# Fitting an antibody to a DUF493 domain

A leucine ends the chain of the target, a DUF493 domain-containing protein from Bacteroidota. With the methionine and alanine before it, it forms a hydrophobic tail in a site that also takes in strands and helices. The binder is an antibody Fv. All structures and binding outcomes here are computed, not measured.

Target sequence: MEPSQFRDLLNENNAWPSVYMFKFICPSDASTIAEVKGLFQGEISDLVMRDSSNGNYVSITIKTRVHDAGEVITYYEKASHIKGLMAL

Starting antibody: VH: QVQLQESGPGLVKPSETLSVTCTVSGGPTFSRALMWGWIRQPPGKGLEWIGSINIAGFEKYNPSLKSRVTISVDTSKNQFSLKLSSVTAADTAVYYCARNNAHDLEDDDPVPSIYFDHWGQGTLVTVSS VL: DIQMTQSPSTLSASVGDSVTITCRASQSIDDALAWYQQKPGKAPKLLIYKGSKLQSGVPSRFSGSGSGTEFTLTISSLQPDDFATYYCQQSELYSSTFGQGTKLEIK

Predicted complex (target, then binder):
Amino acid sequence: MEPSQFRDLLNENNAWPSVYMFKFICPSDASTIAEVKGLFQGEISDLVMRDSSNGNYVSITIKTRVHDAGEVITYYEKASHIKGLMAL
Amino acid sequence: QVQLQESGPGLVKPSETLSVTCTVSGGPTFSRALMWGWIRQPPGKGLEWIGSINIAGFEKYNPSLKSRVTISVDTSKNQFSLKLSSVTAADTAVYYCARNNAHDLEDDDPVPSIYFDHWGQGTLVTVSS
Amino acid sequence: DIQMTQSPSTLSASVGDSVTITCRASQSIDDALAWYQQKPGKAPKLLIYKGSKLQSGVPSRFSGSGSGTEFTLTISSLQPDDFATYYCQQSELYSSTFGQGTKLEIK
Repeated sequence: MEPSQFRDLLNENNAWPSVYMFKFICPSDASTIAEVKGLFQGEISDLVMRDSSNGNYVSITIKTRVHDAGEVITYYEKASHIKGLMAL
Repeated sequence: QVQLQESGPGLVKPSETLSVTCTVSGGPTFSRALMWGWIRQPPGKGLEWIGSINIAGFEKYNPSLKSRVTISVDTSKNQFSLKLSSVTAADTAVYYCARNNAHDLEDDDPVPSIYFDHWGQGTLVTVSS
Repeated sequence: DIQMTQSPSTLSASVGDSVTITCRASQSIDDALAWYQQKPGKAPKLLIYKGSKLQSGVPSRFSGSGSGTEFTLTISSLQPDDFATYYCQQSELYSSTFGQGTKLEIK
């Protein structure tokens, strides 16, 4: 998706500033989980993790305050470099 | 109720690029919970997944096709499109677009999977000189 | 790549019969499996997802079971509308691989 189209979708569905909920699914691996948390560098207002029933995967739900769609896009761009991570 | 409709060129010459567009109507189109896929079926043969994408930039492709495939989105037209480059007669197929089952993205068991619960009617694309 | 092998390739049965179609994965896929029905000239229809969960609007005579590498679709009390081709689909790590299909024909 083109960045401007994603920005438009974000602006259509959100008012800024706000607390935005990021959701990730990845292998249940301590270093991967640490990388995800590290993207937010203490800006996390809420963190929920849930293991899959087989223990191979984890969902990570992170709420953080964002000022605009550009900040959301930046988080997704940084997350895209984490191997095995799906950003939702 | 969401509806998906494919439109394509009908006929493509060998070595050219095949392009098919999926138009989405009747429901939420590009929310974060949705994934969009392309699946093809050569006449008289089985289903072959081509690739899937979401609005957050996730992309996954069939490894056998990955080097030739691009999936793009035009949110202003509620469309997503498939391009397959350097086609041969083996690329003759009915091309389907599809949307995932949103329940697969809920927190109760986060297994990373896609199940296609809404499909277009398909469009035949023939590769012939 | 995960390979999916369906058996049998063709199955003949009568209205009222119960049938079982098997799908085997080349490696464990946990429960990341779906079953689809396809009639000639139509798009596939999702029947079962996550190994055993029945899609909304699908009759309860369809059931799925299995995990890991071996999965079955059971159709009890076959109706005329059930004669179609059936595909399994694995979807571990958001990839997808379809089985080659099973054609269910009227005897």

HC and LC mark the antibody's heavy and light chains, each numbered sequentially; residues without a prefix belong to the target. Each mutant is built on and compared with the template, the best design so far.

## Mutant 1

If the antibody carried HC Phe58Ile + HC Pro112Ala, would its binding get stronger?

No, it is predicted to weaken, so the starting design remains the template. In CDR-H2, HC Ile58 keeps the phenylalanine's contact with Met86 and adds Ala87. In CDR-H3, HC Ala112 keeps Tyr57 but loses Ile25. Giving up an aromatic ring or a rigid proline could be the cost, but the two cannot be separated.

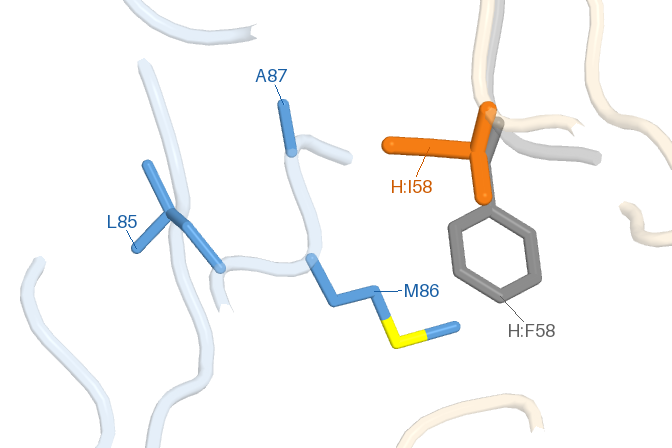
HC Phe58Ile beside Leu85, Met86 and Ala87, with the old side chain gray, the new one orange and target residues blue. Dashes in these pictures mark polar contacts in a single prediction; the discussion ignores those that don't recur across predictions.

## Mutant 2

With budget only for mutants that improve binding, does HC His103Leu qualify?

It qualifies: predicted binding goes up, and this becomes the template. The CDR-H3 histidine has no steady partner, whereas leucine rests against Leu88, plausibly suiting the hydrophobic tail better. Elsewhere, the HC Asp107 backbone gains a hydrogen bond to Lys23, and HC Pro112 leaves Ile25.

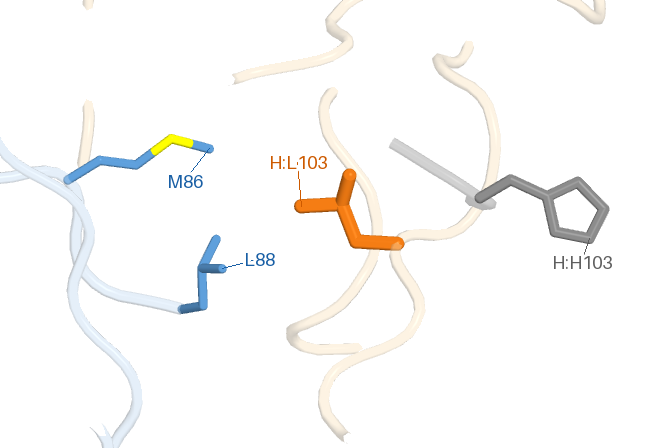
HC His103Leu near Met86 and Leu88, with the old binder overlaid on the new pose.

## Mutant 3

What is the binding consequence of HC Phe58Tyr + LC Leu93Ile?

Enhanced binding is predicted, and both substitutions carry forward. HC Tyr58 keeps Met86, adds Leu88 and forms a backbone-to-backbone hydrogen bond with Ala87. In CDR-L3, LC Ile93 trades Tyr57 for Ile25, Met86 and Leu88. Fuller coverage of this nonpolar patch may outweigh the losses, which include a salt bridge between HC Asp108 and Arg50.

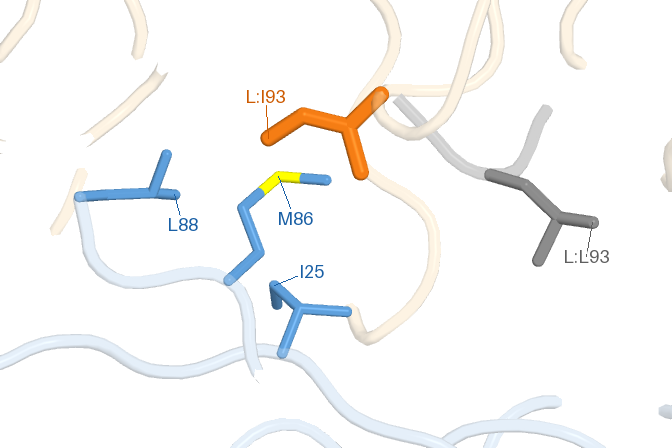
LC Leu93Ile with Ile25, Met86 and Leu88, the old binder overlaid on the new pose.

## Mutant 4

Is HC Ala56Val + HC Pro110Val + LC Tyr94Leu a stronger or weaker binder than the template?

Stronger, by prediction, and it takes over as template. In CDR-H2, HC Val56 keeps alanine's contacts with the helical residues Phe6 and Tyr76 and also reaches Ala87 and Leu88. In CDR-H3, HC Val110 stays against Arg50, Asp51 and Ser52 but loses Val58. LC Leu94 holds Tyr57 and Met86, giving up tyrosine's packing with Ile25 and its hydrogen bonds to the target backbone. A valine bridging helices and tail is a plausible source of the gain, though it is not tested alone.

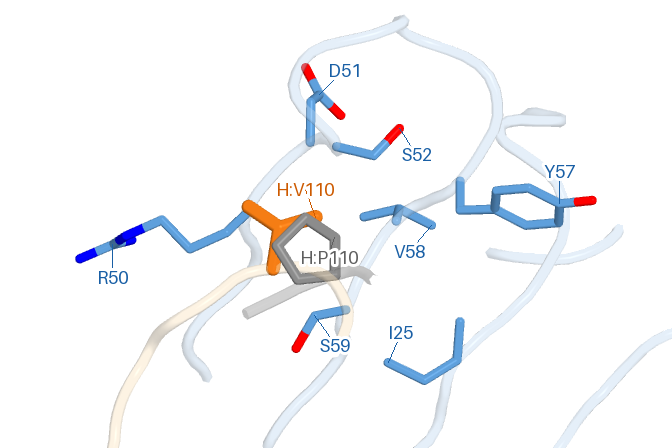
HC Pro110Val among Arg50, Asp51, Ser52, Tyr57 and Val58.

## Mutant 5

Would HC Tyr58Val + HC Asp107Glu + HC Asp108Asn + LC Ile93Leu tighten or loosen the grip?

Loosen it greatly, as modelled, so the template stands. HC Val58 only grazes Met86 and Ala87, and LC Leu93 exchanges Ile25 and Leu88 for Tyr57. In CDR-H3, HC Glu107 preserves the backbone bond to Lys23, while neutral HC Asn108 meets Arg50 without the salt bridge present in the template. Thinner packing around the tail probably contributes.

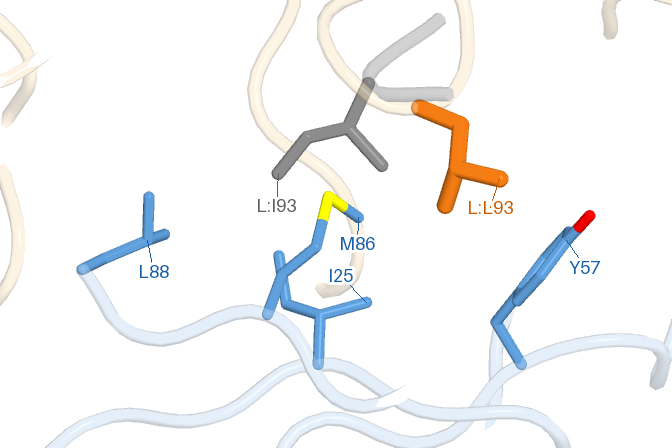
LC Ile93Leu with Ile25, Tyr57, Met86 and Leu88.

## Mutant 6

Gain, loss or no change from HC Ala33Glu + HC Met35Phe + HC Ile55Val?

A predicted loss, and the template is kept. In CDR-H1, HC position 33 has no steady contact before or after, while HC Phe35 firms up methionine's faint touch on Leu88. In CDR-H2, HC Val55 retains Met1 and Leu9. The harm may be indirect, since hydrogen bonds from HC Arg32 to Tyr20 and from HC Asn54 to the Ala87 backbone disappear.

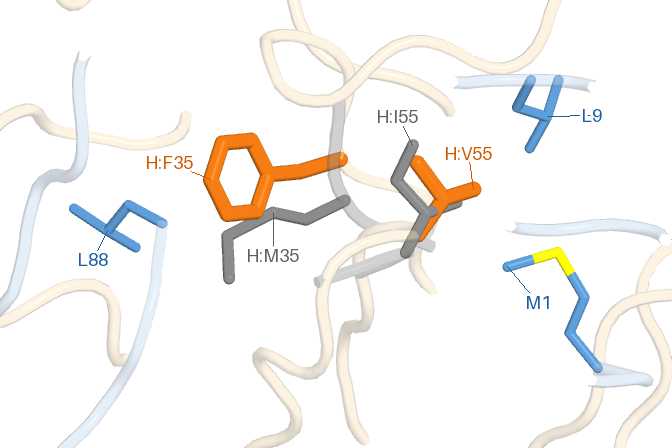
HC Ile55Val + HC Met35Phe with Met1, Leu9 and Leu88.

## Mutant 7

Would carrying HC Ile55Val + HC Asp109Lys + LC Ala32Asp + LC Glu92Asp strengthen binding?

Yes, it is predicted to, and all four enter the template. HC Val55 keeps Leu9 but loses Met1. In CDR-H3, HC Lys109 brushes Arg50 where aspartate brushes Lys23 and Ser59. LC position 32, in CDR-L1, still has no steady partner, and LC Asp92 loses a faint touch on the target's Asn54.

These contacts do not explain the gain. It may arise elsewhere: HC Leu103 and HC Leu105 settle against Leu88 and Met21 respectively, and framework HC Ser76 bonds to Gln5, although the salt bridge to Arg50 goes.

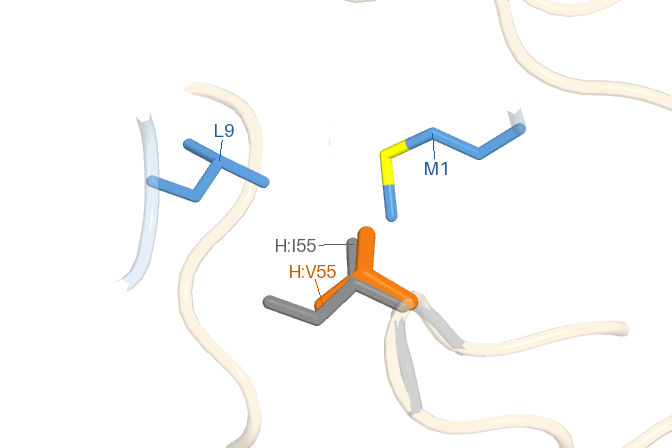
HC Ile55Val near Met1 and Leu9.

## Mutant 8

If only improved binders are worth making, does HC Asn54Tyr + HC Tyr58Ser + HC Leu103Gly + HC Lys109Val qualify?

It does not: predicted binding falls sharply. HC Tyr54 meets Leu88 but forfeits asparagine's hydrogen bond to the Ala87 backbone, and HC Gly103 has no side chain to cover Leu88. HC Ser58 keeps Met86 and bonds to the Ala87 backbone, while the HC Val109 backbone bonds to Lys23. These new bonds apparently cannot repay the changes around the tail.

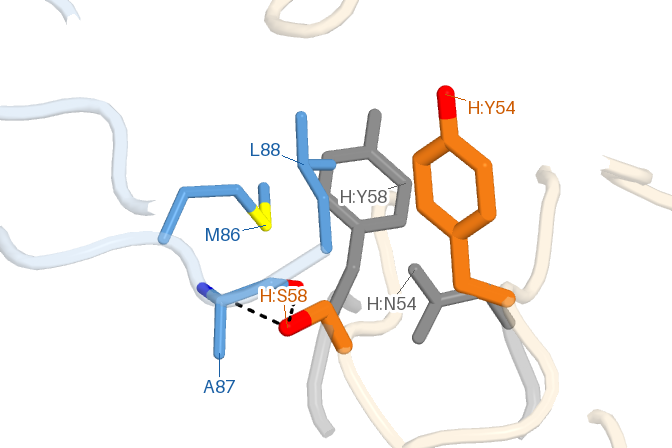
HC Tyr58Ser + HC Asn54Tyr with Met86, Ala87 and Leu88.

## Mutant 9

What does HC Phe30Arg + HC Asp108Val + LC Leu94Asn do to binding?

Greatly reduced binding is predicted, and none is kept. In CDR-H1, HC Arg30 retains Leu9 and adds a salt bridge to Glu12. HC Val108 swaps a backbone bond to Arg50 for contact with Val48 and Thr61. LC Asn94 keeps Tyr57 but loses Met86, suggesting that a polar amide suits this hydrophobic spot poorly, though any of the three could be responsible.

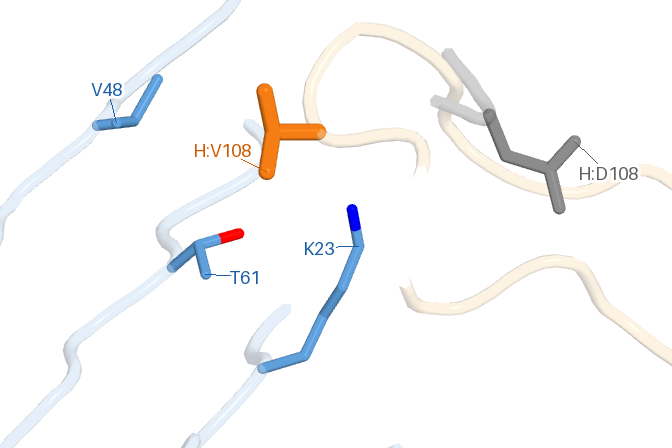
HC Asp108Val with Lys23, Val48 and Thr61, the old binder overlaid on the new pose.

## Mutant 10

Is HC Leu103Phe a stronger or weaker binder than the template?

Neither: it is predicted to be about on par, so leucine stays. Phenylalanine only skims Leu88, which leucine lies firmly against. The position seems to tolerate a larger hydrophobic group without profiting from it.

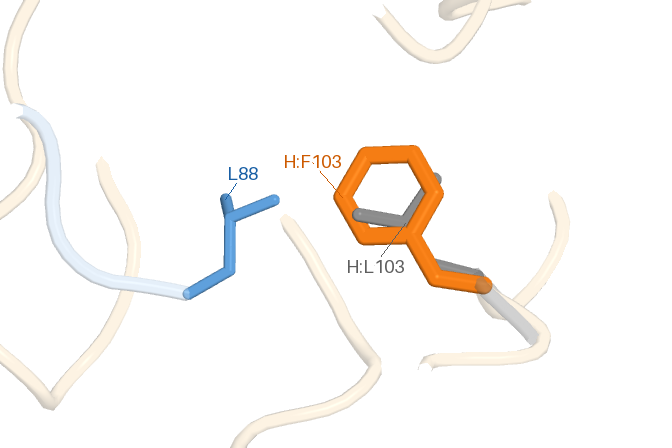
HC Leu103Phe beside Leu88.

## Mutant 11

Would HC Asp108Leu + LC Ile93Gly tighten or loosen the hold on the target?

It is expected to loosen it, leaving the template unchanged. HC Leu108 leans on Arg50 in place of a backbone hydrogen bond. LC Gly93 abandons Ile25 and Leu88, and HC Leu103 also leaves Leu88. Uncovering that patch probably costs more than new backbone bonds to Ala87 and Lys23 return.

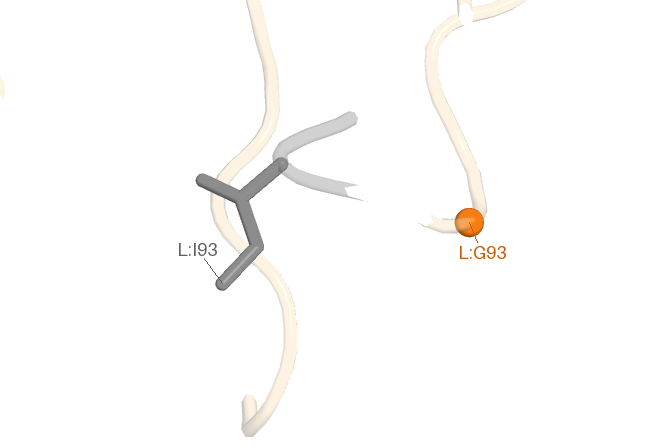
LC Ile93Gly, with the old binder overlaid on the new pose and no target residue near enough to draw.

## Mutant 12

Gain, loss or no change from HC Asn54Trp + HC Glu106Leu + HC Lys109Glu + HC Val111Ile?

A large predicted loss, so the mutant is dropped. HC Trp54 contacts Leu88 at the expense of the Ala87 hydrogen bond. In CDR-H3, HC Leu106 leaves Met21 and grazes Lys23, the HC Glu109 backbone bonds to Lys23, and HC Ile111 keeps Tyr57. Together with mutant 8, this suggests that bulky rings fit HC position 54 badly, though neither isolates the effect.

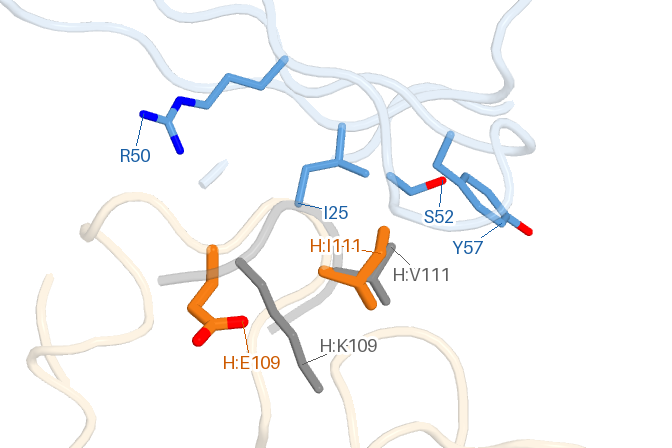
HC Val111Ile + HC Lys109Glu with Ile25, Arg50, Ser52 and Tyr57.

## Mutant 13

If the antibody carried HC Lys109Tyr, would it bind more strongly?

No, predicted binding stays about the same, and lysine remains. A glancing contact with Arg50 gives way to one with Lys23. Neither side chain engages the target much, which may explain the indifference despite some shifts in neighbouring contacts.

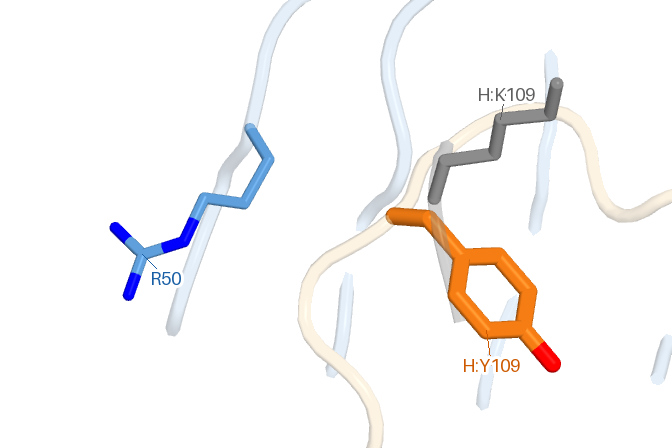
HC Lys109Tyr near Arg50.

## Mutant 14

Does HC Val56Ile + HC Leu103Tyr + HC Val110His merit a budget reserved for better binders?

It does not: computed binding drops steeply. HC Ile56 keeps all of valine's partners, but HC Tyr103 loses Leu88. HC His110 scarcely reaches Arg50, whereas the template's valine nestles among Arg50 to Ser52 and Tyr57 to Ser59. A larger, polar ring probably fits that strand surface poorly, although the other substitutions may share the blame.

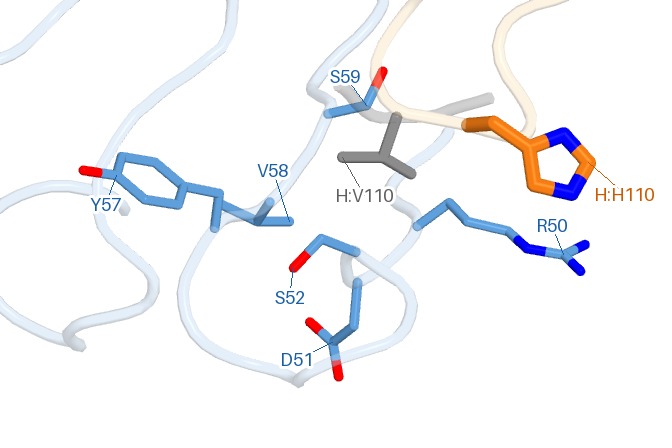
HC Val110His with Arg50 to Ser52 and Tyr57 to Ser59.

## Mutant 15

What, in brief, is the binding consequence of HC Leu105Tyr?

Essentially unaltered binding is predicted, so leucine stays. Both side chains cover Met21, Lys23 and Leu88 from CDR-H3. A backbone bond to Lys23 goes, while HC Arg32 gains a hydrogen bond to Tyr76. The preserved packing may be what matters most.

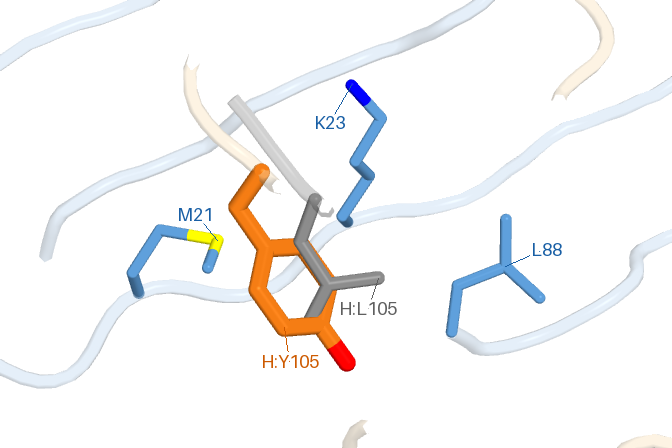
HC Leu105Tyr against Met21, Lys23 and Leu88.

## Mutant 16

Is HC Arg32Tyr + HC Lys60Gly stronger or weaker than the template?

Far weaker, by prediction, and it is set aside. In the template, HC Arg32 of CDR-H1 lies against Met21 and hydrogen-bonds to Tyr20 and the backbones of Met21 and Leu88, while HC Lys60 of CDR-H2 contacts Met86. The mutant cannot be placed reliably on the target, so its contacts are unknown. Tyrosine is unlikely to reproduce arginine's network, but losing the lysine may matter too.

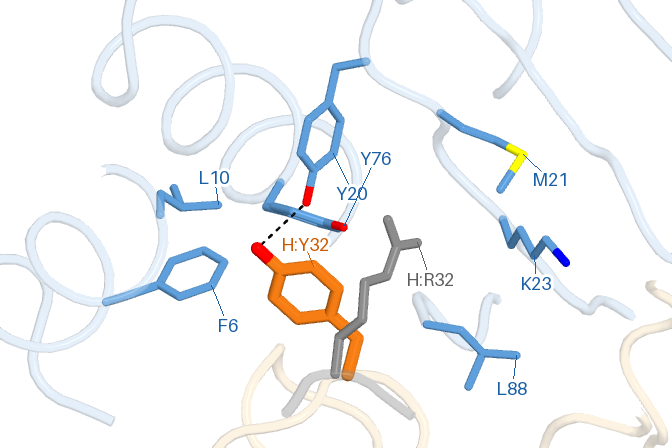
HC Arg32Tyr with target residues including Tyr20, Met21, Tyr76 and Leu88.

## What the target wants

The best design is mutant 7, which also inherits the substitutions of mutants 2, 3 and 4. It is predicted to bind far better than the starting antibody, with a confidently modelled interface.

Final antibody: VH: QVQLQESGPGLVKPSETLSVTCTVSGGPTFSRALMWGWIRQPPGKGLEWIGSINVVGYEKYNPSLKSRVTISVDTSKNQFSLKLSSVTAADTAVYYCARNNALDLEDDKVVPSIYFDHWGQGTLVTVSS VL: DIQMTQSPSTLSASVGDSVTITCRASQSIDDDLAWYQQKPGKAPKLLIYKGSKLQSGVPSRFSGSGSGTEFTLTISSLQPDDFATYYCQQSDILSSTFGQGTKLEIK

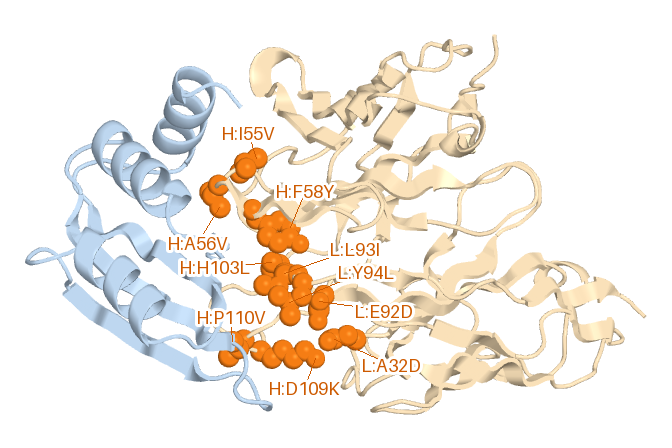
The final complex, with the target pale blue, the binder pale orange and side chains that differ from the start as orange spheres.

The predictions favor hydrophobic cover over the Met86 to Leu88 tail and its neighbours: valine at HC 56, tyrosine at HC 58, leucine at HC 103, isoleucine at LC 93 and leucine at LC 94. Only HC Leu103 shows its benefit alone; the others are inferred from combinations. The predictions also favor compact HC Val110 against the strands, and keeping HC Arg32 and HC Asn54 to hydrogen-bond with the target backbone. Phenylalanine at HC 103 and tyrosine at HC 105 or HC 109 are tolerated without predicted gain.

The mutants with weaker predicted binding suggest what to avoid: glycine or polar residues in place of the aliphatic side chains around the tail, loss of the ring at HC 58, bulky rings at HC 54 or HC 110, and removal of HC Arg32 together with HC Lys60.